The surface that the binder covered on this Pseudomonas ABC-three component system protein was mostly helical, with phenylalanine, leucine and alanine side chains in the middle and charged residues and short loops around the rim.

Target sequence: MNKIAINNSDVKGPIIGGDQNNVTYVVAAAPDPSVIRAGLDRIGALSEEDEEFKDFIDLFNSYLNDRAGRPIIGLKQKLLNGDREDLVDEAIEHKDRFAKIAAKAQLSPRRQYIYFYILQKIKAAFDGQIRPLIKAGALAENIDQSIYHNIVNSIFSEVNSVDISIDQHLIYGMLYFLTGKCHLVWEV

The binder was a three-helix miniprotein of 63 residues, and it started as: SLSDIDPNRRKLIFLFLMMVADAALKDMSEERKREVAEATLDALIDRGIDDDKFYDILMENAQ

This is the structural model for those sequences.
């Protein structure tokens, strides 16, 4: 009877994400680059005096720092604490590839905004879609499938047309970068 | 020099160098990574900002 409960059809959006924008945005996975394009246009029009430009700098900086008061234990140990030793080798490989690709990127506000946009979307989607699966004791396979469909492929479909250098492996690398910075919680 | 570059663009370049240092430089303290990023930014400003070579400079400064 739970399978045909109202929560499966009429209220699906609020059940999954707790916020309809969050659920529709991630689950739909439709390629709609209008959001990131508007942000790129906005950041390109700002001058150094604008509060929005300074706010963007501060917000971007917050994703690059470890959470205050927590020891840096690294990507491997974060995954071990989440019982995901199986991911450690591939996570390191993806994170290292991200570093190399980022190292070859042009130093421009537009490219930095694209990376910030992806980082914040990964965190929002992980907290909204993946974290509940982990807490519910979902199988590792189901967690991995959700990461691919609701984070990696969803973000790729949105941003690849804006920047062809953004592929799915890069997005995985950025997810594991955030894991190593203690922004994503893999343990129950 | 620093007077020739937009201060907010300088900050954004620094943040990008920090991101690359965090991702690429294993087994370094946060303080050391920041020092490497600062030295790299200074070198880029002195040589003119050359996006194609910043990683080589960053890795040199990490030694």
């Amino acid at each position: 009877m739970n399978k045909i409960a109202i929560n499966n059809s009429d209220v699906k959006g609020p059940i999954i994400g707790g916020d309809q924008n969050n659920v529709t945005y991630v689950v739909a996975a439709a390629p709609d680059p209008s959001v990131i394009r508007a942000g790129l246009d906005r950041i390109g029009a700002l001058s150094e005096e604008d509060e929005e430009f300074k706010d963007f700098i501060d917000l971007f900086n917050s994703y690059l720092n470890d959470r205050a008061g927590r020891p840096i234990i690294g990507l491997k140990q974060k995954l071990l604490n989440g019982d995901r030793e199986d991911l450690v080798d591939e996570a390191i490989e993806h994170k290292d590839r991200f570093a190399k690709i980022a190292a070859k990127a042009q130093l421009s506000p537009r490219r930095q905004y694209i990376y910030f946009y992806i980082l914040q979307k990964i965190k929002a989607a992980f907290d909204g879609q993946i974290r509940p699966l982990i807490k519910a004791g979902a199988l590792a396979e189901n967690i991995d499938q959700s990461i691919y469909h609701n984070i990696v492929n969803s973000i790729f479909s949105e941003v690849n047309s804006v920047d062809i250098s953004i592929d799915q492996h890069l997005i995985y690398g950025m997810l594991y970068f955030l894991t190593g910075k203690c922004h994503l919680v893999w343990e129950v | 020099s620093l007077s020739d570059i937009d201060p907010n663009r300088r900050k954004l370049i620094f943040l990008f160098l920090m991101m690359v240092a965090d991702a690429a430089l294993k087994d370094m303290s946060e303080e050391r990574k920041r020092e490497v990023a600062e030295a790299t930014l200074d070198a880029l400003i002195d040589r003119g900002i050359d996006d194609d070579k910043f990683y080589d400079i960053l890795m040199e400064n990490a030694q």

All structures and outcomes described here were computed, and none was tested in the laboratory.

Helix 1 supplied most of the starting interface, laying L12, L15, F16, M19, V20 and A23 against the target. Each variant was compared with the parent sequence, meaning the best design up to that point, and its substitutions were kept only if it improved on that parent.

The variant A23R/K26R was predicted to weaken binding. Binder A23 had rested against the target's F98, A99 and F177, while K26, in the following loop, formed a salt bridge with target D96. The variant had no reliable placement on the target. Arginine preserved the charge at position 26 but added much bulk at 23, so crowding there was a plausible cause, although the two changes were not separated.

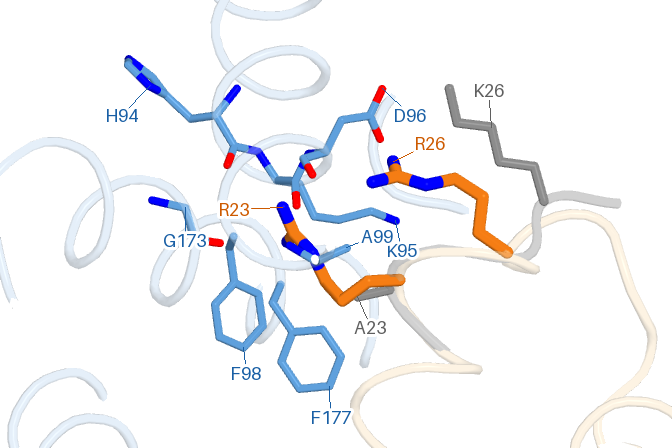
A23R/K26R laid onto the earlier pose, with old side chains in gray, new ones in orange and target residues, including D96, F98 and F177, in blue. Throughout, dashed lines are the polar contacts of just the one model drawn; the text follows the consensus of the predictions, so the two can differ.

With P7D/M19F, the modelled interaction got weaker. Binder P7, at the start of helix 1, had touched target E48, and M19 had lain among the target's F60, L64, F98 and Y115. No dependable bound structure emerged. Aspartate may have been repelled by the glutamate, or a rigid ring may have fitted poorly where flexible methionine had been.

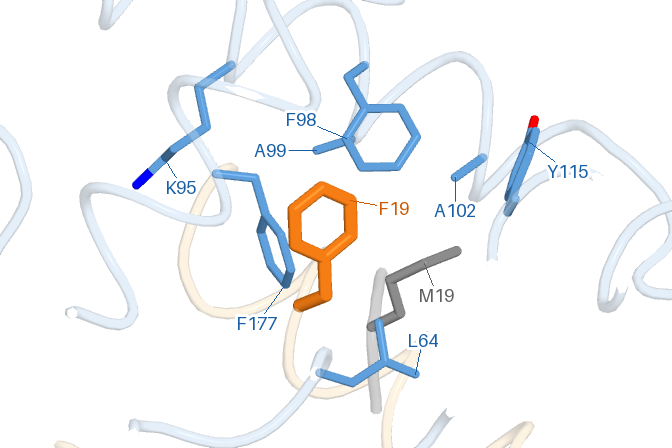
M19F with target L64, F98, Y115 and F177.

A23W, made alone, weakened predicted binding. The alanine's contacts with target F98, A99 and F177 gave way to an uncertain docking. Tryptophan, like the arginine tried earlier, far exceeds alanine in size, which suggested that the helix ran too close to the target here to accept a large side chain, even an aromatic one.

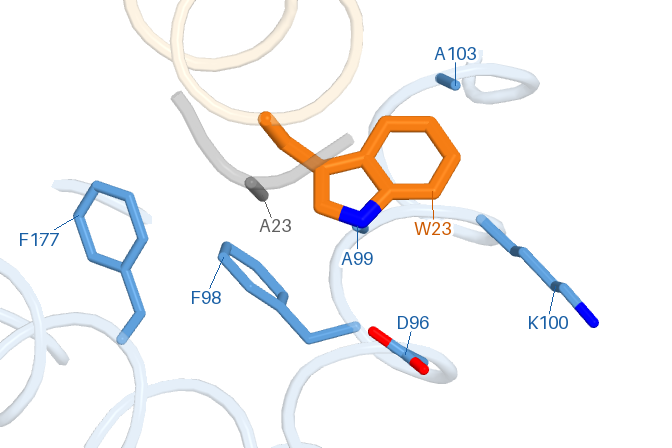
A23W with target F98, A99 and F177.

The substitution D51L, in helix 3, also made the modelled interaction weaker. The aspartate had lain against target Q106 and L107 and hydrogen bonded to the L107 backbone. A leucine side chain cannot make that bond, a possible cost, but the complex was too poorly defined to show what it did instead.

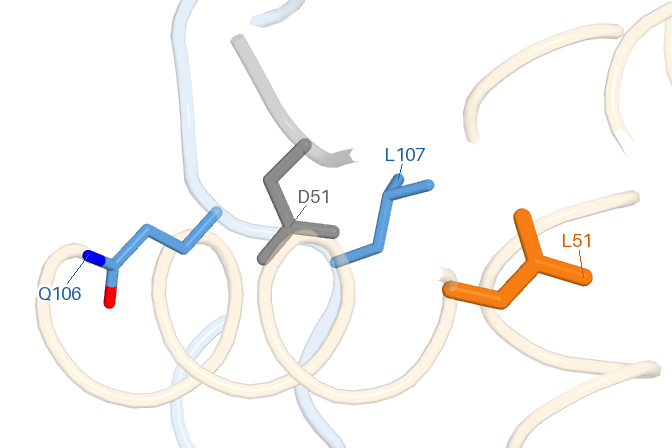
D51L laid onto the earlier pose, beside target Q106 and L107.

I13N, in helix 1, was predicted to strengthen binding. Isoleucine had simply leaned on target L107. Asparagine kept that contact and added a hydrogen bond to target Q112, while its backbone bonded to target Q106. A small amide apparently suited this polar edge of the site, enough to outweigh losses elsewhere, including a salt bridge between binder E30 and target K181. I13N entered the parent sequence.

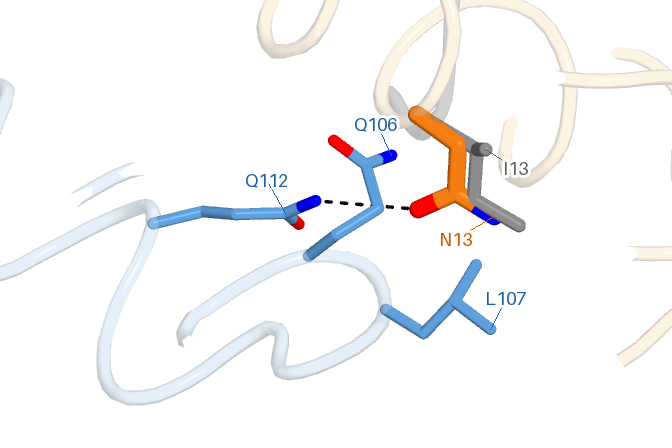
I13N with target Q106, L107 and Q112.

N8L left the modelled interaction essentially unchanged. In the parent, this helix 1 asparagine hydrogen bonded to the backbone of target E48 and touched F53 and K54. Leucine gave up the bond but lay against the target's E48, F53, K54 and I57. Broader packing seemed to balance the lost polar contact, and the parent kept N8.

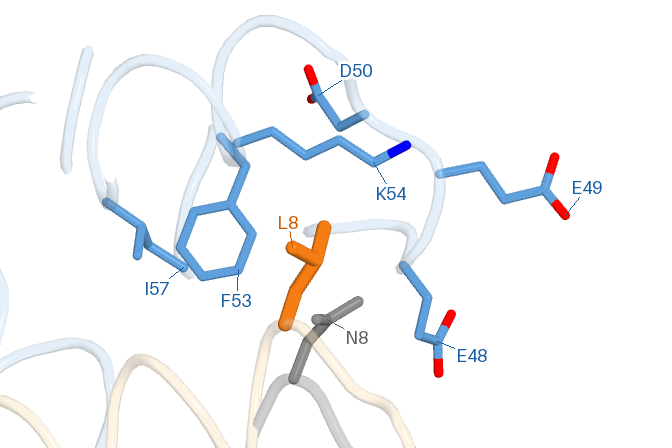
N8L with target E48, F53, K54 and I57.

The pair M19I/Y55F weakened predicted binding. Binder M19 had reached target F60, L64, F98 and F177, and Y55, in helix 3, had rested on target K100. The variant could not be placed with any certainty. Isoleucine branches near the backbone and may have lacked methionine's reach, though removal of the tyrosine hydroxyl could also have contributed.

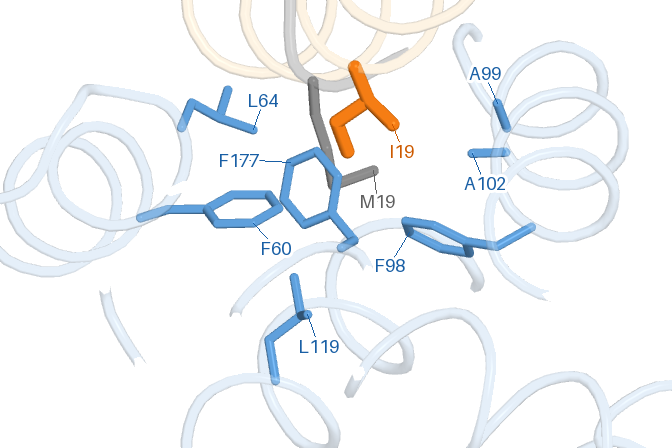
M19I with target F60, L64, F98 and F177.

With M19H alone, the modelled interaction became much weaker. No well-defined complex replaced the methionine's contacts with target F60, L64, F98 and F177. Burying a polar imidazole among those side chains was probably costly. Together with the phenylalanine and isoleucine variants, this pointed to a pocket suited to a flexible, nonpolar chain.

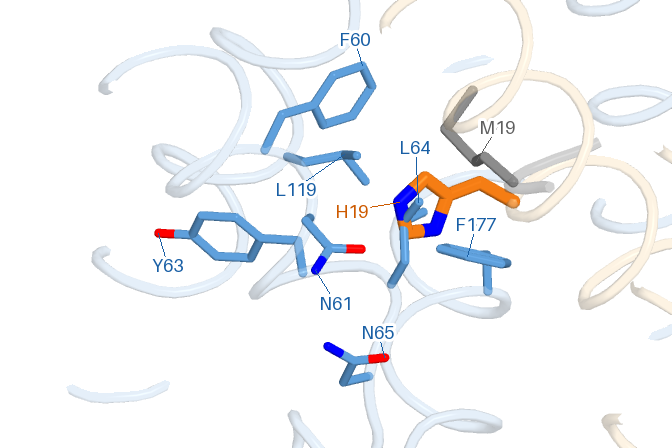
M19H laid onto the earlier pose, near target F60, L64 and F177.

E30H/D51P made the modelled interaction stronger, and both substitutions were carried forward. Binder E30, in helix 2, had only grazed target I72 and K181, and histidine found no lasting partner. Binder D51 by now merely brushed target K104 and Q106, and proline similarly brushed A103. Such faint contacts did not explain the gain, and neither substitution could be credited alone. Unlike the earlier leucine, however, proline replaced an aspartate that had already lost its hydrogen bond to the target.

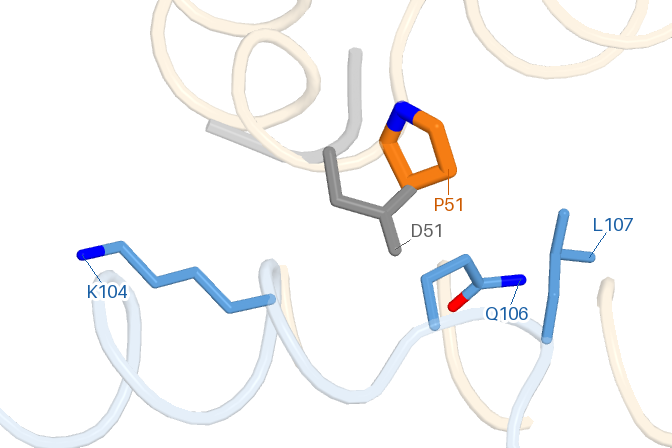
D51P with target K104, Q106 and L107.

F16S was predicted to weaken binding greatly. From the middle of helix 1, the phenylalanine had contacted the target's F60, A102, A105, Q106, Q112 and Y115. With serine, the binder had no clear seat. So small and polar a side chain presumably left a cavity at the centre of the interface.

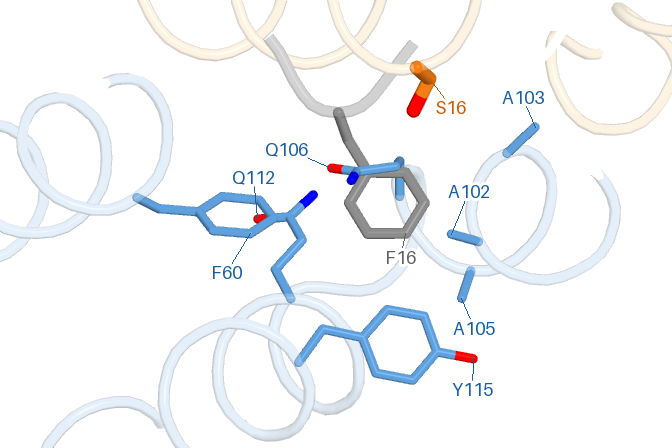
F16S with target F60, A102, Q112 and Y115.

For D22P, the modelled interaction was far weaker. Binder D22 had lain against target F177 and formed a salt bridge with K181, and the variant yielded no trustworthy bound arrangement. Proline removed the charge and, lacking a backbone amide hydrogen, may also have distorted the last part of helix 1.

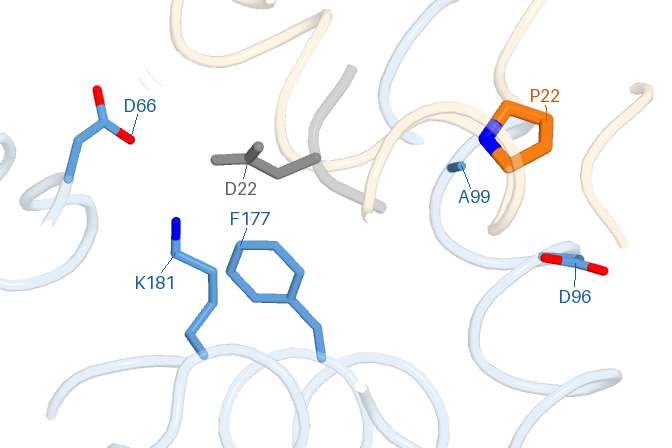
D22P laid onto the earlier pose, with target F177 and K181.

V20M sharply weakened predicted binding. Valine had sat against target A102 and A103, whereas methionine met K100 and A103 and the whole binder shifted. Some new contacts formed, but binder D6 and N8 lost their hold on target E48. The likely lesson was that two alanines formed a close, shallow surface, and a longer side chain could be accommodated only by moving the helix.

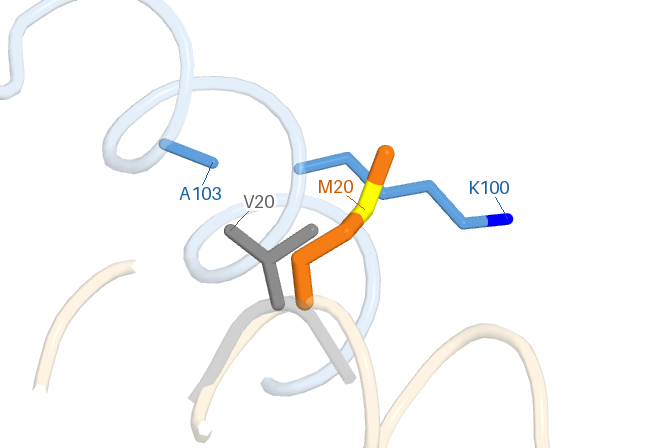
V20M with target K100 and A103, the old binder laid onto the new pose.

The variant N13I/F54D made the modelled interaction much weaker. It removed the asparagine that bonded to target Q106 and Q112, and put a charge in helix 3 where phenylalanine had touched Q106. Its position on the target was unresolved. The reversion probably contributed, since isoleucine had already fared worse than asparagine, but the aspartate's share was unknown.

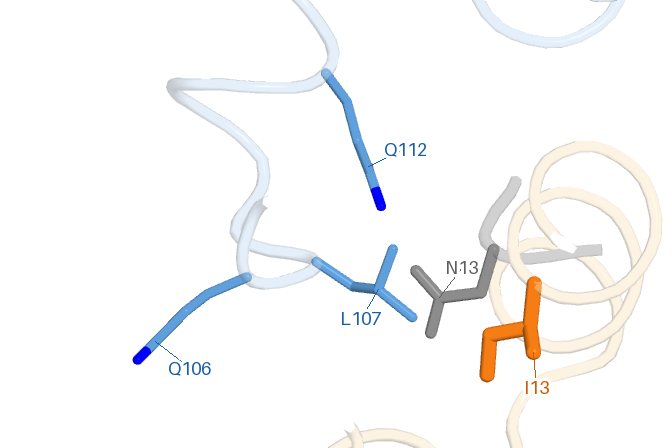
N13I with target Q106, L107 and Q112.

L2K/R9K was expected from the modelling to weaken binding greatly. Binder position 2, in the opening loop, had no stable target contact before or after. R9, in helix 1, had formed a salt bridge with target E48 and touched F53 and P109, and lysine retained only F53. The backbone bond from binder N13 to target Q106 also disappeared. Arginine's longer reach and broad guanidinium group may have mattered beyond its charge, though an effect of L2K could not be excluded.

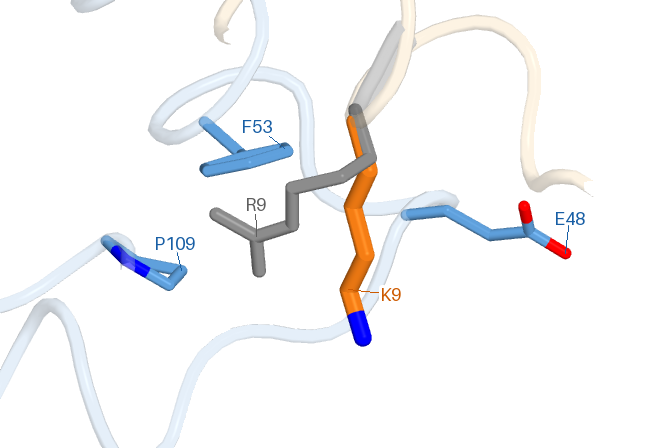
R9K with target E48, F53 and P109.

K26P strengthened predicted binding and joined the parent sequence. The lysine's salt bridge to target D96 was lost, and proline only skimmed target I72 and K95. Farther away, binder N13 gained a hydrogen bond to the backbone of target L107, while binder F16 lost touch with target Q106. Proline restricts backbone motion, so it may have held the loop after helix 1 in a favorable shape.

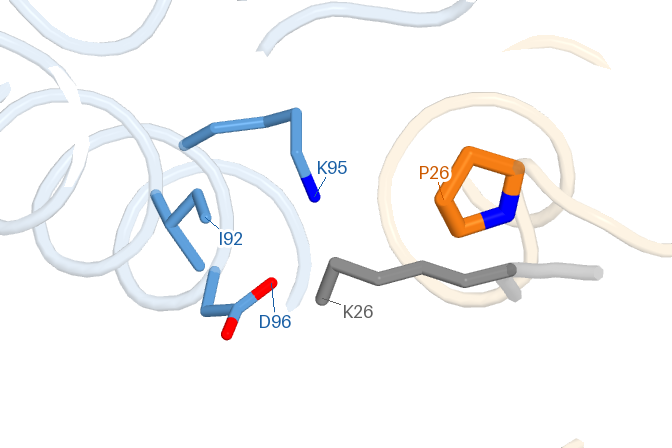
K26P with target I92, K95 and D96.

With P26V, the modelled interaction got weaker. Valine still made glancing contact with target K95, but the bond from binder N13 to the target's L107 backbone vanished and binder F16 returned to target Q106. This reversal supported the inference that proline acted through backbone shape, which a nonpolar residue of similar size did not reproduce.

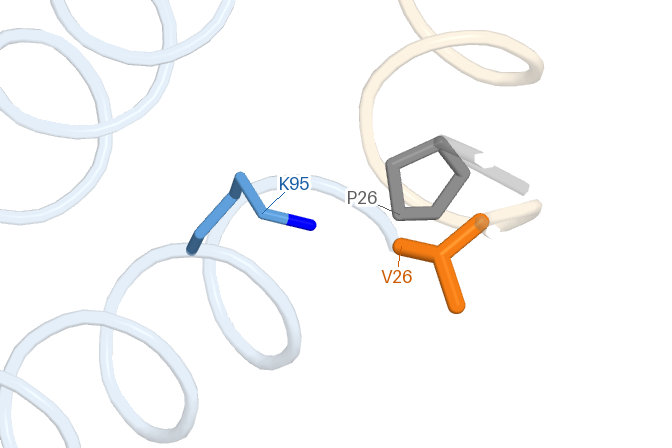
P26V with target K95.

D6S/F54S was predicted to strengthen binding, and both substitutions were kept. In the opening loop, binder D6 had placed a negative charge against target E48, whereas serine hydrogen bonded to it. In helix 3, F54 had touched target A103 and Q106, and serine stayed against A103 while bonding to its backbone. Binder R9 also gained a bond to the backbone of target L107. Relief of charge repulsion and the new hydrogen bonds were plausible causes, but neither serine was tested alone.

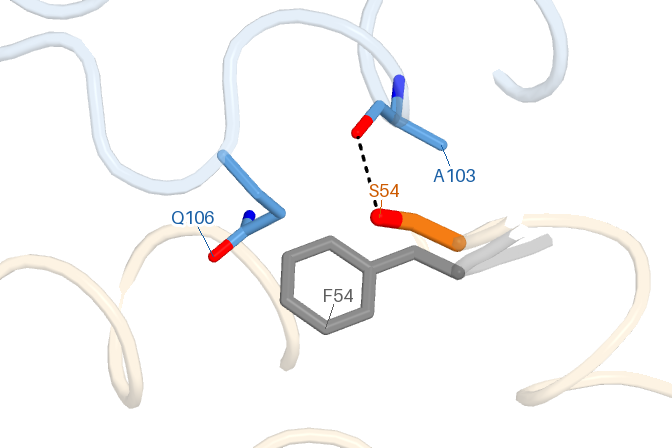
F54S with target A103 and Q106.

That variant was the best overall. It carried D6S/I13N/K26P/E30H/D51P/F54S, had a well-defined modelled interface and was predicted to bind far more strongly than the starting design.

Final sequence: SLSDISPNRRKLNFLFLMMVADAALPDMSHERKREVAEATLDALIDRGIDPDKSYDILMENAQ

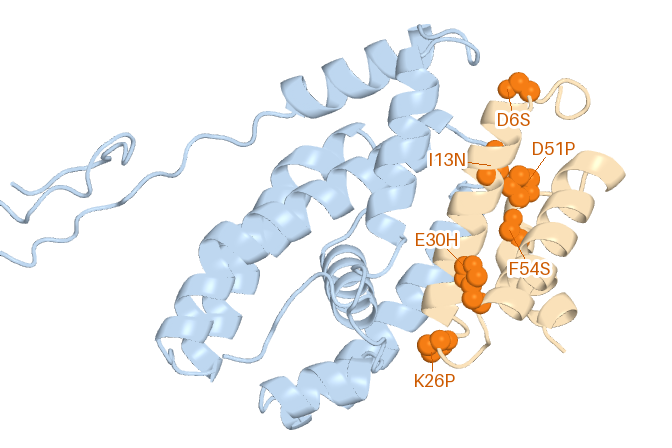
The final complex, with the target in pale blue, the binder in pale orange and the side chains that differ from the start as orange spheres.

Taken together, the predictions favored a binder whose first helix matched the target's nonpolar centre in both size and chemistry. That meant an aromatic ring at binder position 16 against target F60 and Y115, a flexible methionine at 19 among target F60, L64, F98 and F177, a compact valine at 20 and a small alanine at 23. Binder L12 also packed into this surface, although it was never varied.

Around that centre, the predictions favored specific polar partners: asparagine at binder position 13 for target Q112 and the neighboring loop, aspartate at 22 for target K181 and, on the evidence of paired substitutions, arginine at 9 and serine at 6 for target E48, with serine at 54 for the backbone of target A103. Proline was favored at loop position 26, and at 51 in company with H30. The changes to avoid were long or bulky side chains at 20 and 23, polar ones at 16 and 19, and proline at 22 within the main binding helix.